The starting design is a 68-residue helical minibinder that lays its third helix against a response regulator receiver protein from Burkholderiaceae. Every structure and binding outcome described here is computed rather than measured.

Target sequence: MTSDRHSRRCHPWTERKVQADSSRLHVLVVDDNINAAQALAAYLSFEGMECRLAYGGAEAIRMGTDWNPDVIIMDISMPECNGFQAALALRHDERTSPIAIIAFTALDESEVRRHLTNHEFDGYCQKGQEPAHLTALITRLAQTNGGVSALRS

Starting binder sequence: MSRRRREIVRRSKRVLEANIRRYEREGNPADLEEAREALRALEESDLNAPDRRFTKQYMARVIRRSRR

In silico complex, binder last:
Amino acid sequence: MTSDRHSRRCHPWTERKVQADSSRLHVLVVDDNINAAQALAAYLSFEGMECRLAYGGAEAIRMGTDWNPDVIIMDISMPECNGFQAALALRHDERTSPIAIIAFTALDESEVRRHLTNHEFDGYCQKGQEPAHLTALITRLAQTNGGVSALRS
Amino acid sequence: MSRRRREIVRRSKRVLEANIRRYEREGNPADLEEAREALRALEESDLNAPDRRFTKQYMARVIRRSRR
């Protein structure tokens, strides 16, 4: 089932495995489009994640520290503080550097890679595909600490 | 599951459907907030598989259309 030429891609870039402190993953959804952020957060919440919202890069950095999520879903094309700047700032702060960060963007993967200086992002997911692909990527990069896992019983 | 819980599920599905459809037409954040409330009730209800599929279908429609 491996896709080797699809333009709608959603996959990890690193081997990061965040271990959540609670039974539900804490996911911060970042997008300056309020409706888009709310829709995605609602979907992920229904999948059993605990979500909070940030509507810009500066807010994402603050929430990273204040709430310390397991995963950040980061839109890139945001005014003032874009997703590249926010991700870099989060990586430079020891309190937030362990957080898994996924680029969630309309930009092509190659365009995103051209702007990176370090391992700012742990995964890439292009907007416009089935959100289940993003859910799978999130759970690949982060897991709850339950022993018997968060699997459905 | 009690009859009362089943009625909550039916009502919540109707609220979700109505608010997502309205949100798709008008983009009003209040409609999405109402849909999130219905989703919370559904999450608490230990849904069967058809009801979970129904719920996810409606939310996925909005997300796929959120491209810029």

At one end of the interface, binder L47, R52, T55 and K56 surround target F46, and K56 also forms a salt bridge with target E47. In the middle, binder M59 rests on target A42 and Y43, while binder I63 sits among target A39, L40, Y43 and P131. Farther along, binder R64 pairs with target E130, and the tail reaches target A36 and K127.

What happens when the binder takes R36V, L47Y, R52Q and T55W at once? R36, on the second helix, grazes target Q38, and the other three residues lean on target F46. This candidate is predicted to bind far more weakly than the start, and it finds no well-defined placement. Two new rings may crowd target F46, but no single swap can be blamed.

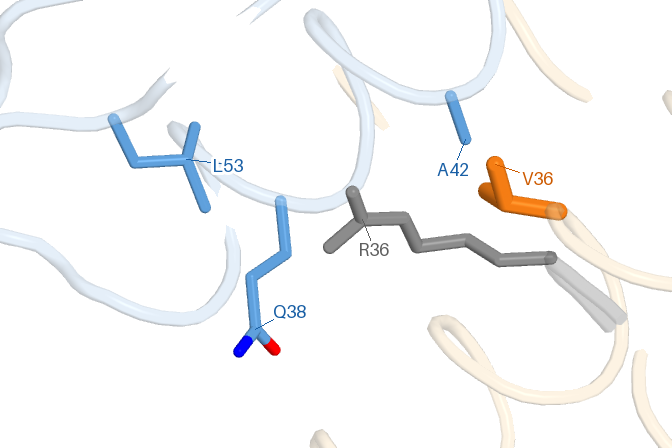
R36V is overlaid on the earlier pose near target Q38 and A42, with the old side chain gray, the new one orange and target residues blue. Each close-up shows one of several predicted models, with close polar atoms joined by dashes; the text follows the consensus of the predictions, so the two can differ.

What about R36F with M59T, changing the arginine beside target Q38 and the methionine on target A42 and Y43? The pair outperforms the start in silico by a wide margin and becomes the incumbent, the design that subsequent swaps build on. F36 covers target N35, A36 and A39, and T59 meets target A39 and Y43. Binder K56 and A60 now reach that tyrosine too, and binder R40 gains a hydrogen bond to target N35, although binder L47 leaves target F46. The ring may supply a broad packing surface while the shorter threonine lets the third helix settle closer, but their contributions cannot be separated here.

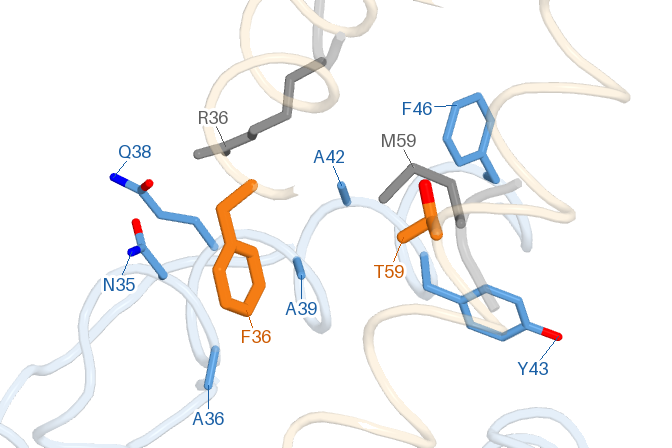
M59T and R36F are shown with target N35, A36, A39, A42 and Y43.

How do R40D and R68Q fare, given that R40 hydrogen-bonds to target N35, and the terminal R68 has a salt bridge to target D32 and a backbone hydrogen bond with target K127? Predicted binding is much weaker than the incumbent's. D40 has no lasting partner, and Q68 only brushes target D31, N33 and K127. Binder E33 also loses its hydrogen bond to target N35, though binder L47 regains target F46. Lost polar contacts or reduced positive charge could be responsible, through either swap.

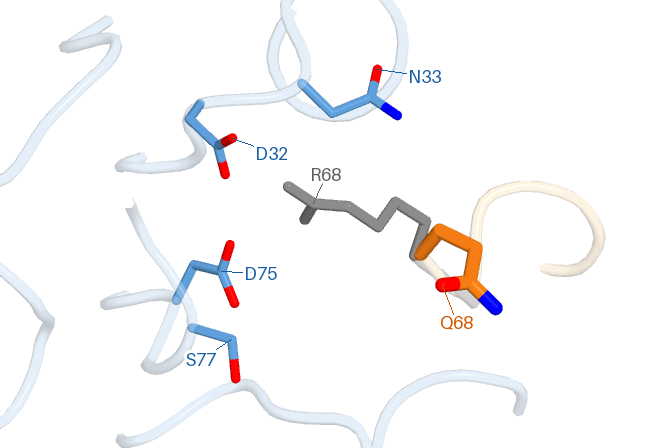
R68Q is shown near target D32, N33, D75 and S77.

What if K56R, at the lysine lying along target Y43, F46 and E47, comes with R68S, at the partner of target D32 and K127? The candidate underperforms the incumbent in silico. R56 keeps target F46 and the salt bridge to E47 but no longer lies snugly against Y43 or E47, and S68 merely skims target N33 and K127. Arginine's broad tip may fit less well than lysine's, though the tail swap could also account for the drop.

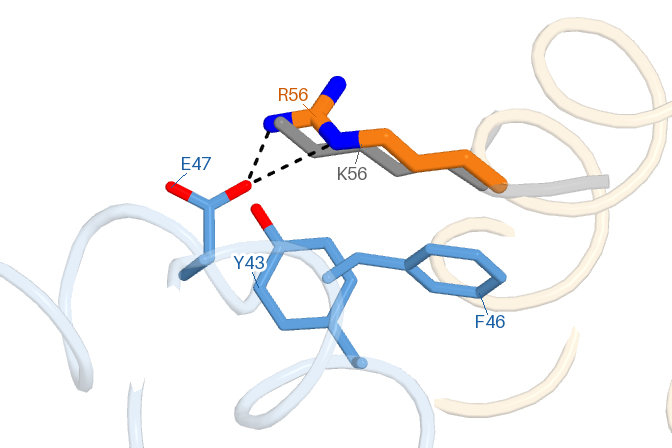
K56R is shown beside target Y43, F46 and E47.

What does F36L do alone, replacing the ring that spans target N35, A36 and A39? It is predicted to bind far more weakly. Of those three partners, leucine retains only N35. Being hydrophobic is apparently not enough here, and the likely advantage of phenylalanine is a flat face that extends over the two small target alanines.

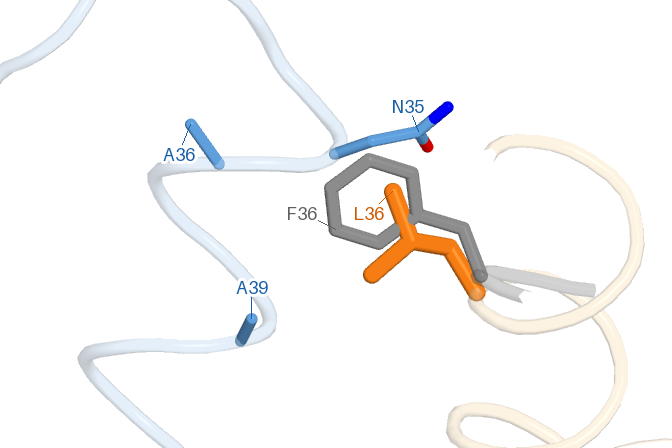
F36L is shown against target N35, A36 and A39.

And if that same ring takes F36Y, while R68Y replaces the arginine that holds target D32 and K127? Predicted binding is about level, and the incumbent stays. Y36 preserves the contacts with target N35, A36 and A39, supporting the idea that this patch suits an aromatic ring. Y68 makes no persistent contact, so the arginine's bonds may be dispensable, unless one swap masks the other.

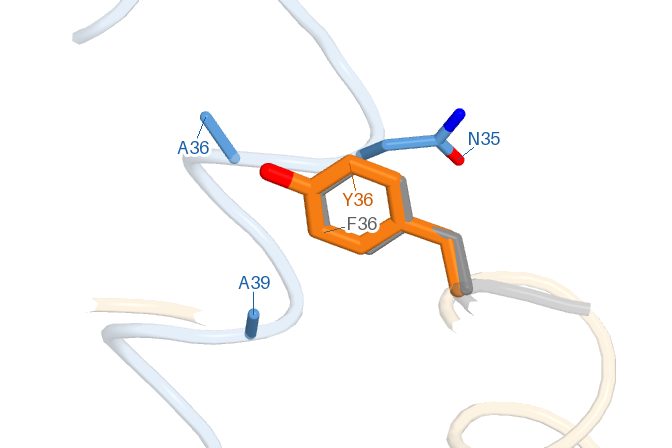
F36Y is shown against target N35, A36 and A39.

What follows from R52Y, early in the third helix, where the arginine rests on target F46? The candidate underperforms badly in silico and has no reliable docking position. Two aromatic rings can pack well, but only with suitable geometry, and tyrosine may be too rigid for this spot. The contacts do not settle the cause.

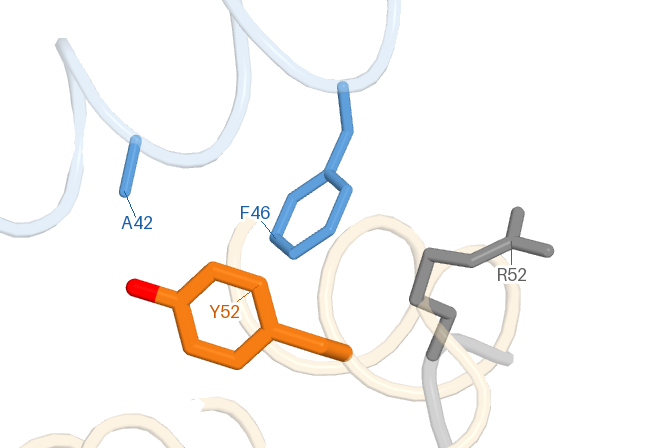
R52Y is overlaid on the earlier pose near target A42 and F46.

How does the third helix respond to K56L and A60D, when K56 pairs with target E47 and A60 nestles against target Y43 and P131? Modelled binding weakens sharply, with no clear arrangement of the two proteins. Leucine cannot form the salt bridge, and aspartate brings a charge into a largely nonpolar contact, where shedding water is costly. Either might suffice.

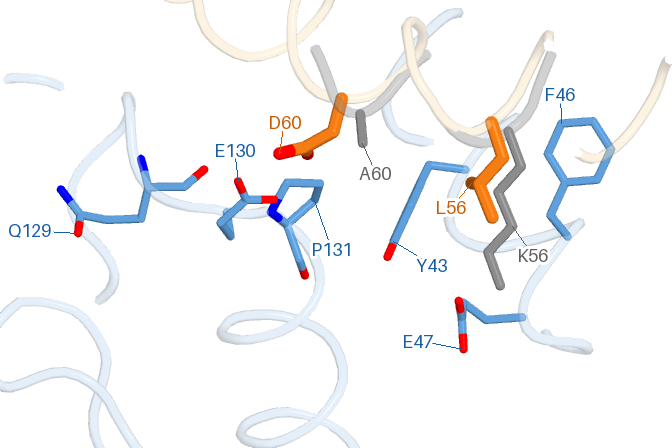
K56L and A60D are overlaid on the earlier pose near target Y43, F46, E47 and P131.

What of L39N, on the second helix against target A39, together with R64Y, at the arginine that lies along target Q129 and pairs with E130? This candidate is predicted to bind much more weakly, and its placement is uncertain. One swap makes a hydrophobic contact polar and the other removes a salt-bridging charge, so both are plausible causes.

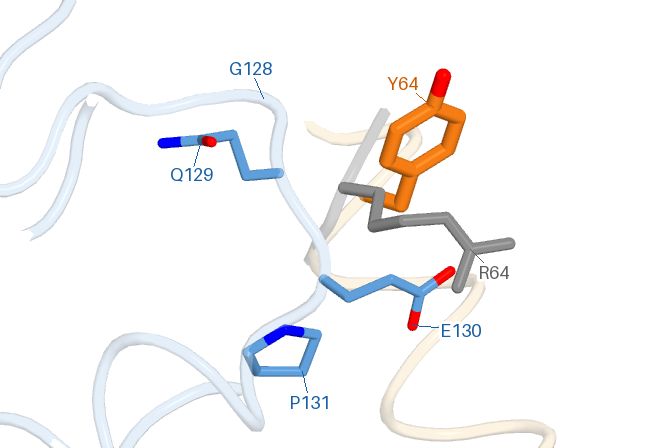
R64Y is shown beside target G128, Q129, E130 and P131.

What does K56E do by itself, at the lysine touching target Y43, F46 and E47? It underperforms the incumbent by a long way in silico, and no dependable bound arrangement emerges. Glutamate would face the like charge of target E47, probably turning attraction into repulsion. Of the replacements tried here, only the positively charged arginine comes with a defined complex.

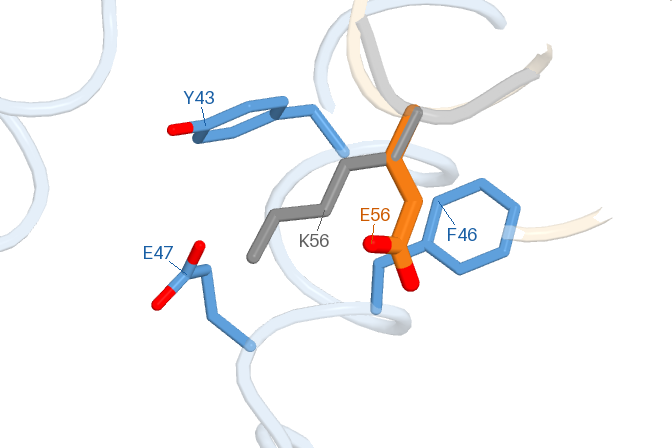
K56E is overlaid on the earlier pose beside target Y43, F46 and E47.

Where do L39M, E43L, P50A and S66A lead? On the binder's second helix, L39 touches target A39 and E43 touches target A42, while P50 has no regular partner and S66 grazes target A36. The candidate is predicted to bind far more tightly, and all four swaps pass into the new incumbent. L43 reaches target F46 as well as A42. The other three positions keep much the same contacts, and binder F36 slips off target A39. Replacing a charge with leucine beside a nonpolar patch is an appealing explanation, though that swap is not tested alone.

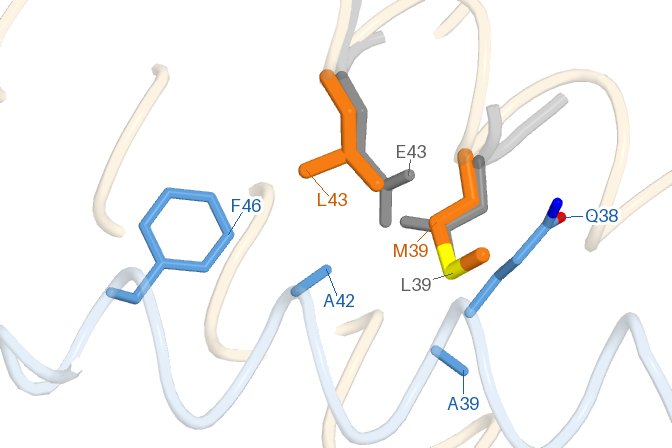
E43L and L39M are shown with target Q38, A39, A42 and F46.

What comes of T59D, A60I, R67M and R68F? T59 sits on target A39 and Y43, A60 on target Y43 and P131, and R67 on target K127 and G128, while R68 has a backbone hydrogen bond with that lysine. Computed binding is far weaker, and the binder lacks a settled position. A buried aspartate, crowding by isoleucine and the loss of two tail charges could each contribute.

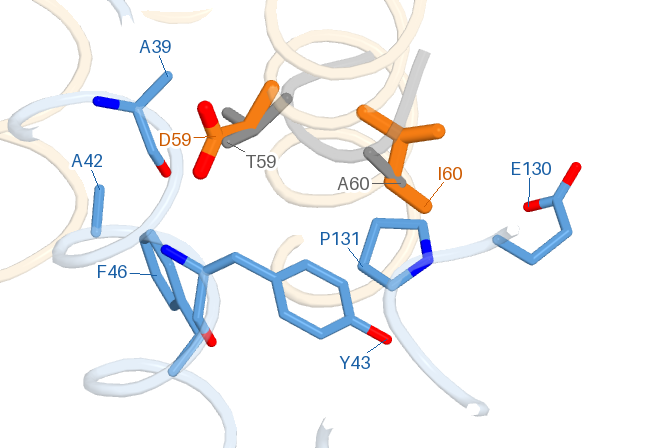
T59D and A60I are shown with target A39, A42, Y43 and P131.

How about T55A, which trims a third-helix side chain lying against target F46? It outperforms the incumbent in silico and takes its place. Alanine still touches target F46, and the second helix rearranges its contacts. Binder L32 gains target N35 and binder F36 gains target Q38 and A39, while binder M39 leaves target A39 and binder R40 gives up hydrogen bonds to target N35 and Q38. Alanine's small size and preference for helices may let the binder seat more comfortably.

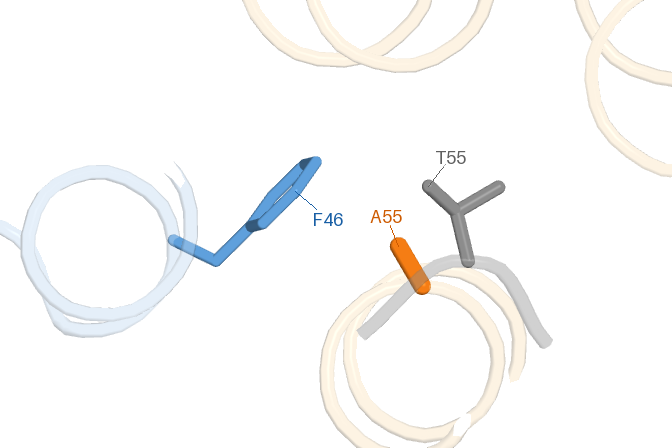
T55A is shown beside target F46.

What is the effect of L43A, V62A, I63M and R67F? L43 touches target A42, S45 and F46, V62 touches target A39, I63 fills the space among target A39, L40, Y43 and P131, and R67 lies on target G128. The candidate underperforms heavily in silico. A43 keeps only target F46, and A62 loses its hold. M63 retains isoleucine's partners and F67 finds target A36, F104 and K127, but binder R64 leaves target Q129 and binder R68 loses its salt bridge to target D32. The new tail contacts probably cannot offset thinner packing along the helices, though the blame cannot be divided.

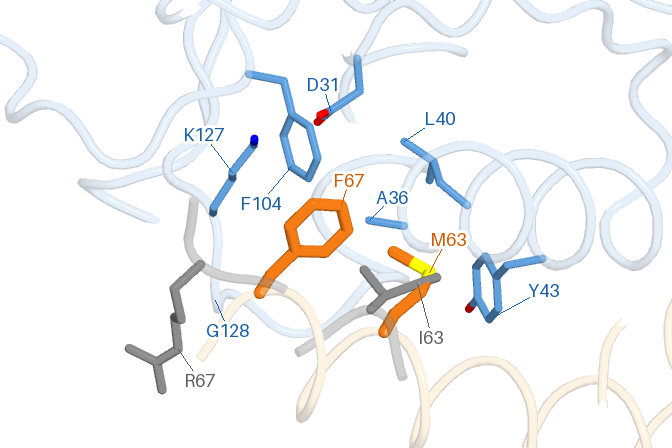
I63M and R67F are shown with target A36, L40, Y43, F104 and K127.

And I63R alone, in that same space bounded by target A39, L40, Y43 and P131? Binding is predicted to be far weaker, with no trustworthy placement. A long, charged side chain probably cannot be accommodated among these mostly nonpolar neighbours.

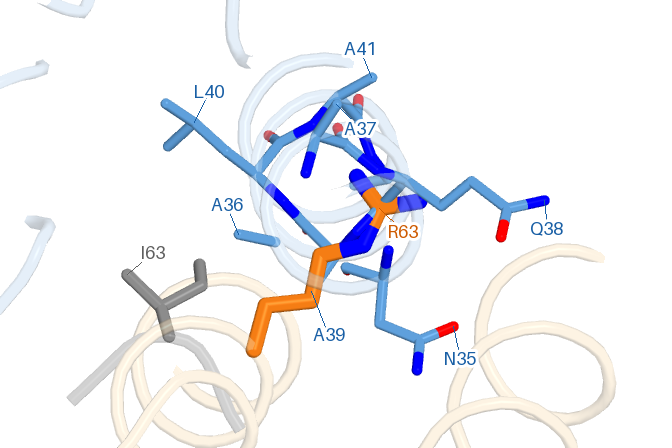
I63R is overlaid on the earlier pose near target A36, A39 and L40.

What does N28S do, in a binder loop that makes no sustained contact with the target? Predicted binding is essentially unchanged, so the swap is not kept. Serine has no regular partner either, which likely explains the indifference.

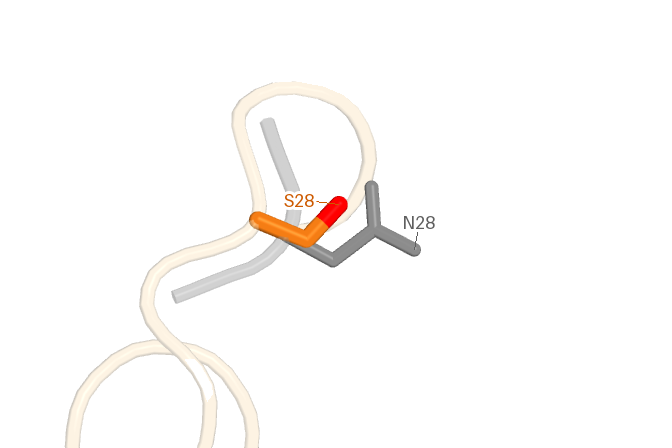
N28S is shown with no target residue close enough to draw.

What happens with L43Y, R52Y, R67K and R68E? L43 lies on target A42, S45 and F46, R52 hydrogen-bonds to the backbone of target F46, R67 touches target G128, and R68 engages target D32 and K127. In silico the candidate greatly underperforms the incumbent, leaving no well-defined complex. R52Y has already fared poorly alone on an earlier incumbent and may do so again here, while E68 could repel target D32 and the binder's Y43 could be too bulky.

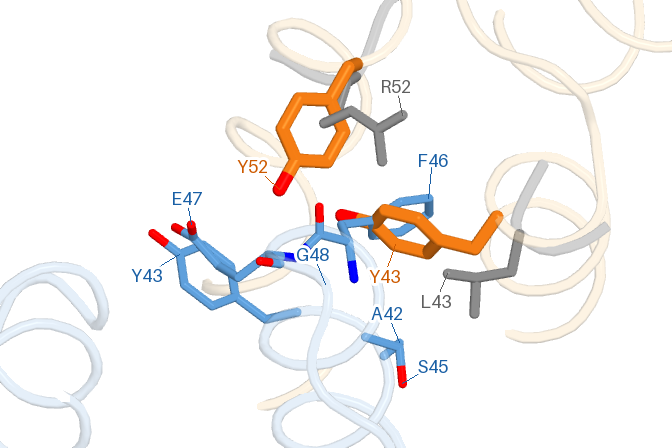
L43Y and R52Y are overlaid on the earlier pose near target A42, Y43, S45 and F46.

The best design overall is therefore the incumbent established by T55A. It carries R36F, L39M, E43L, P50A, T55A, M59T and S66A, has a well-defined modelled interface, and is predicted to bind far more tightly than the start.

Final binder sequence: MSRRRREIVRRSKRVLEANIRRYEREGNPADLEEAFEAMRALLESDLNAADRRFAKQYTARVIRRARR

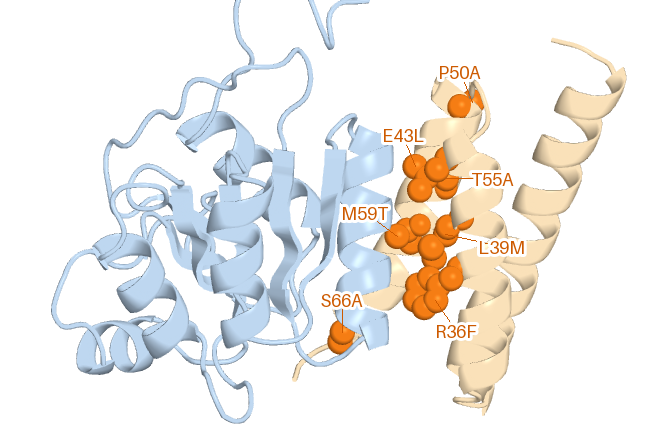
The whole final complex is shown with the target pale blue, the binder pale orange and side chains that differ from the start as orange spheres.

What, then, does this target want? The predictions favor two binder helices covering the largely nonpolar face that runs from target A36 to F46. On the second helix, they favor an aromatic ring at binder position 36, over target N35 and A39. Methionine at 39 and leucine at 43, both on target A42 in the final design, belong to a favorable group of swaps. On the third helix, they favor compact residues: alanine at 55 against target F46 and, on less direct evidence, threonine at 59 and alanine at 60 against target Y43. Isoleucine at 63 suits the hydrophobic space beside target L40 and P131.

Around this core, the predictions favor lysine at binder position 56 opposite target E47, and keeping arginine at 52 and, less certainly, at 64 opposite target E130. Binder position 68 appears more negotiable, and position 28 tolerates serine. They argue against a negative charge at 56, arginine at 63, leucine at 36 and tyrosine at 52. Combined swaps also suggest avoiding aspartate at 59 or 60, and leaving the hydrophobic side chains at 43 and 62 at their full size.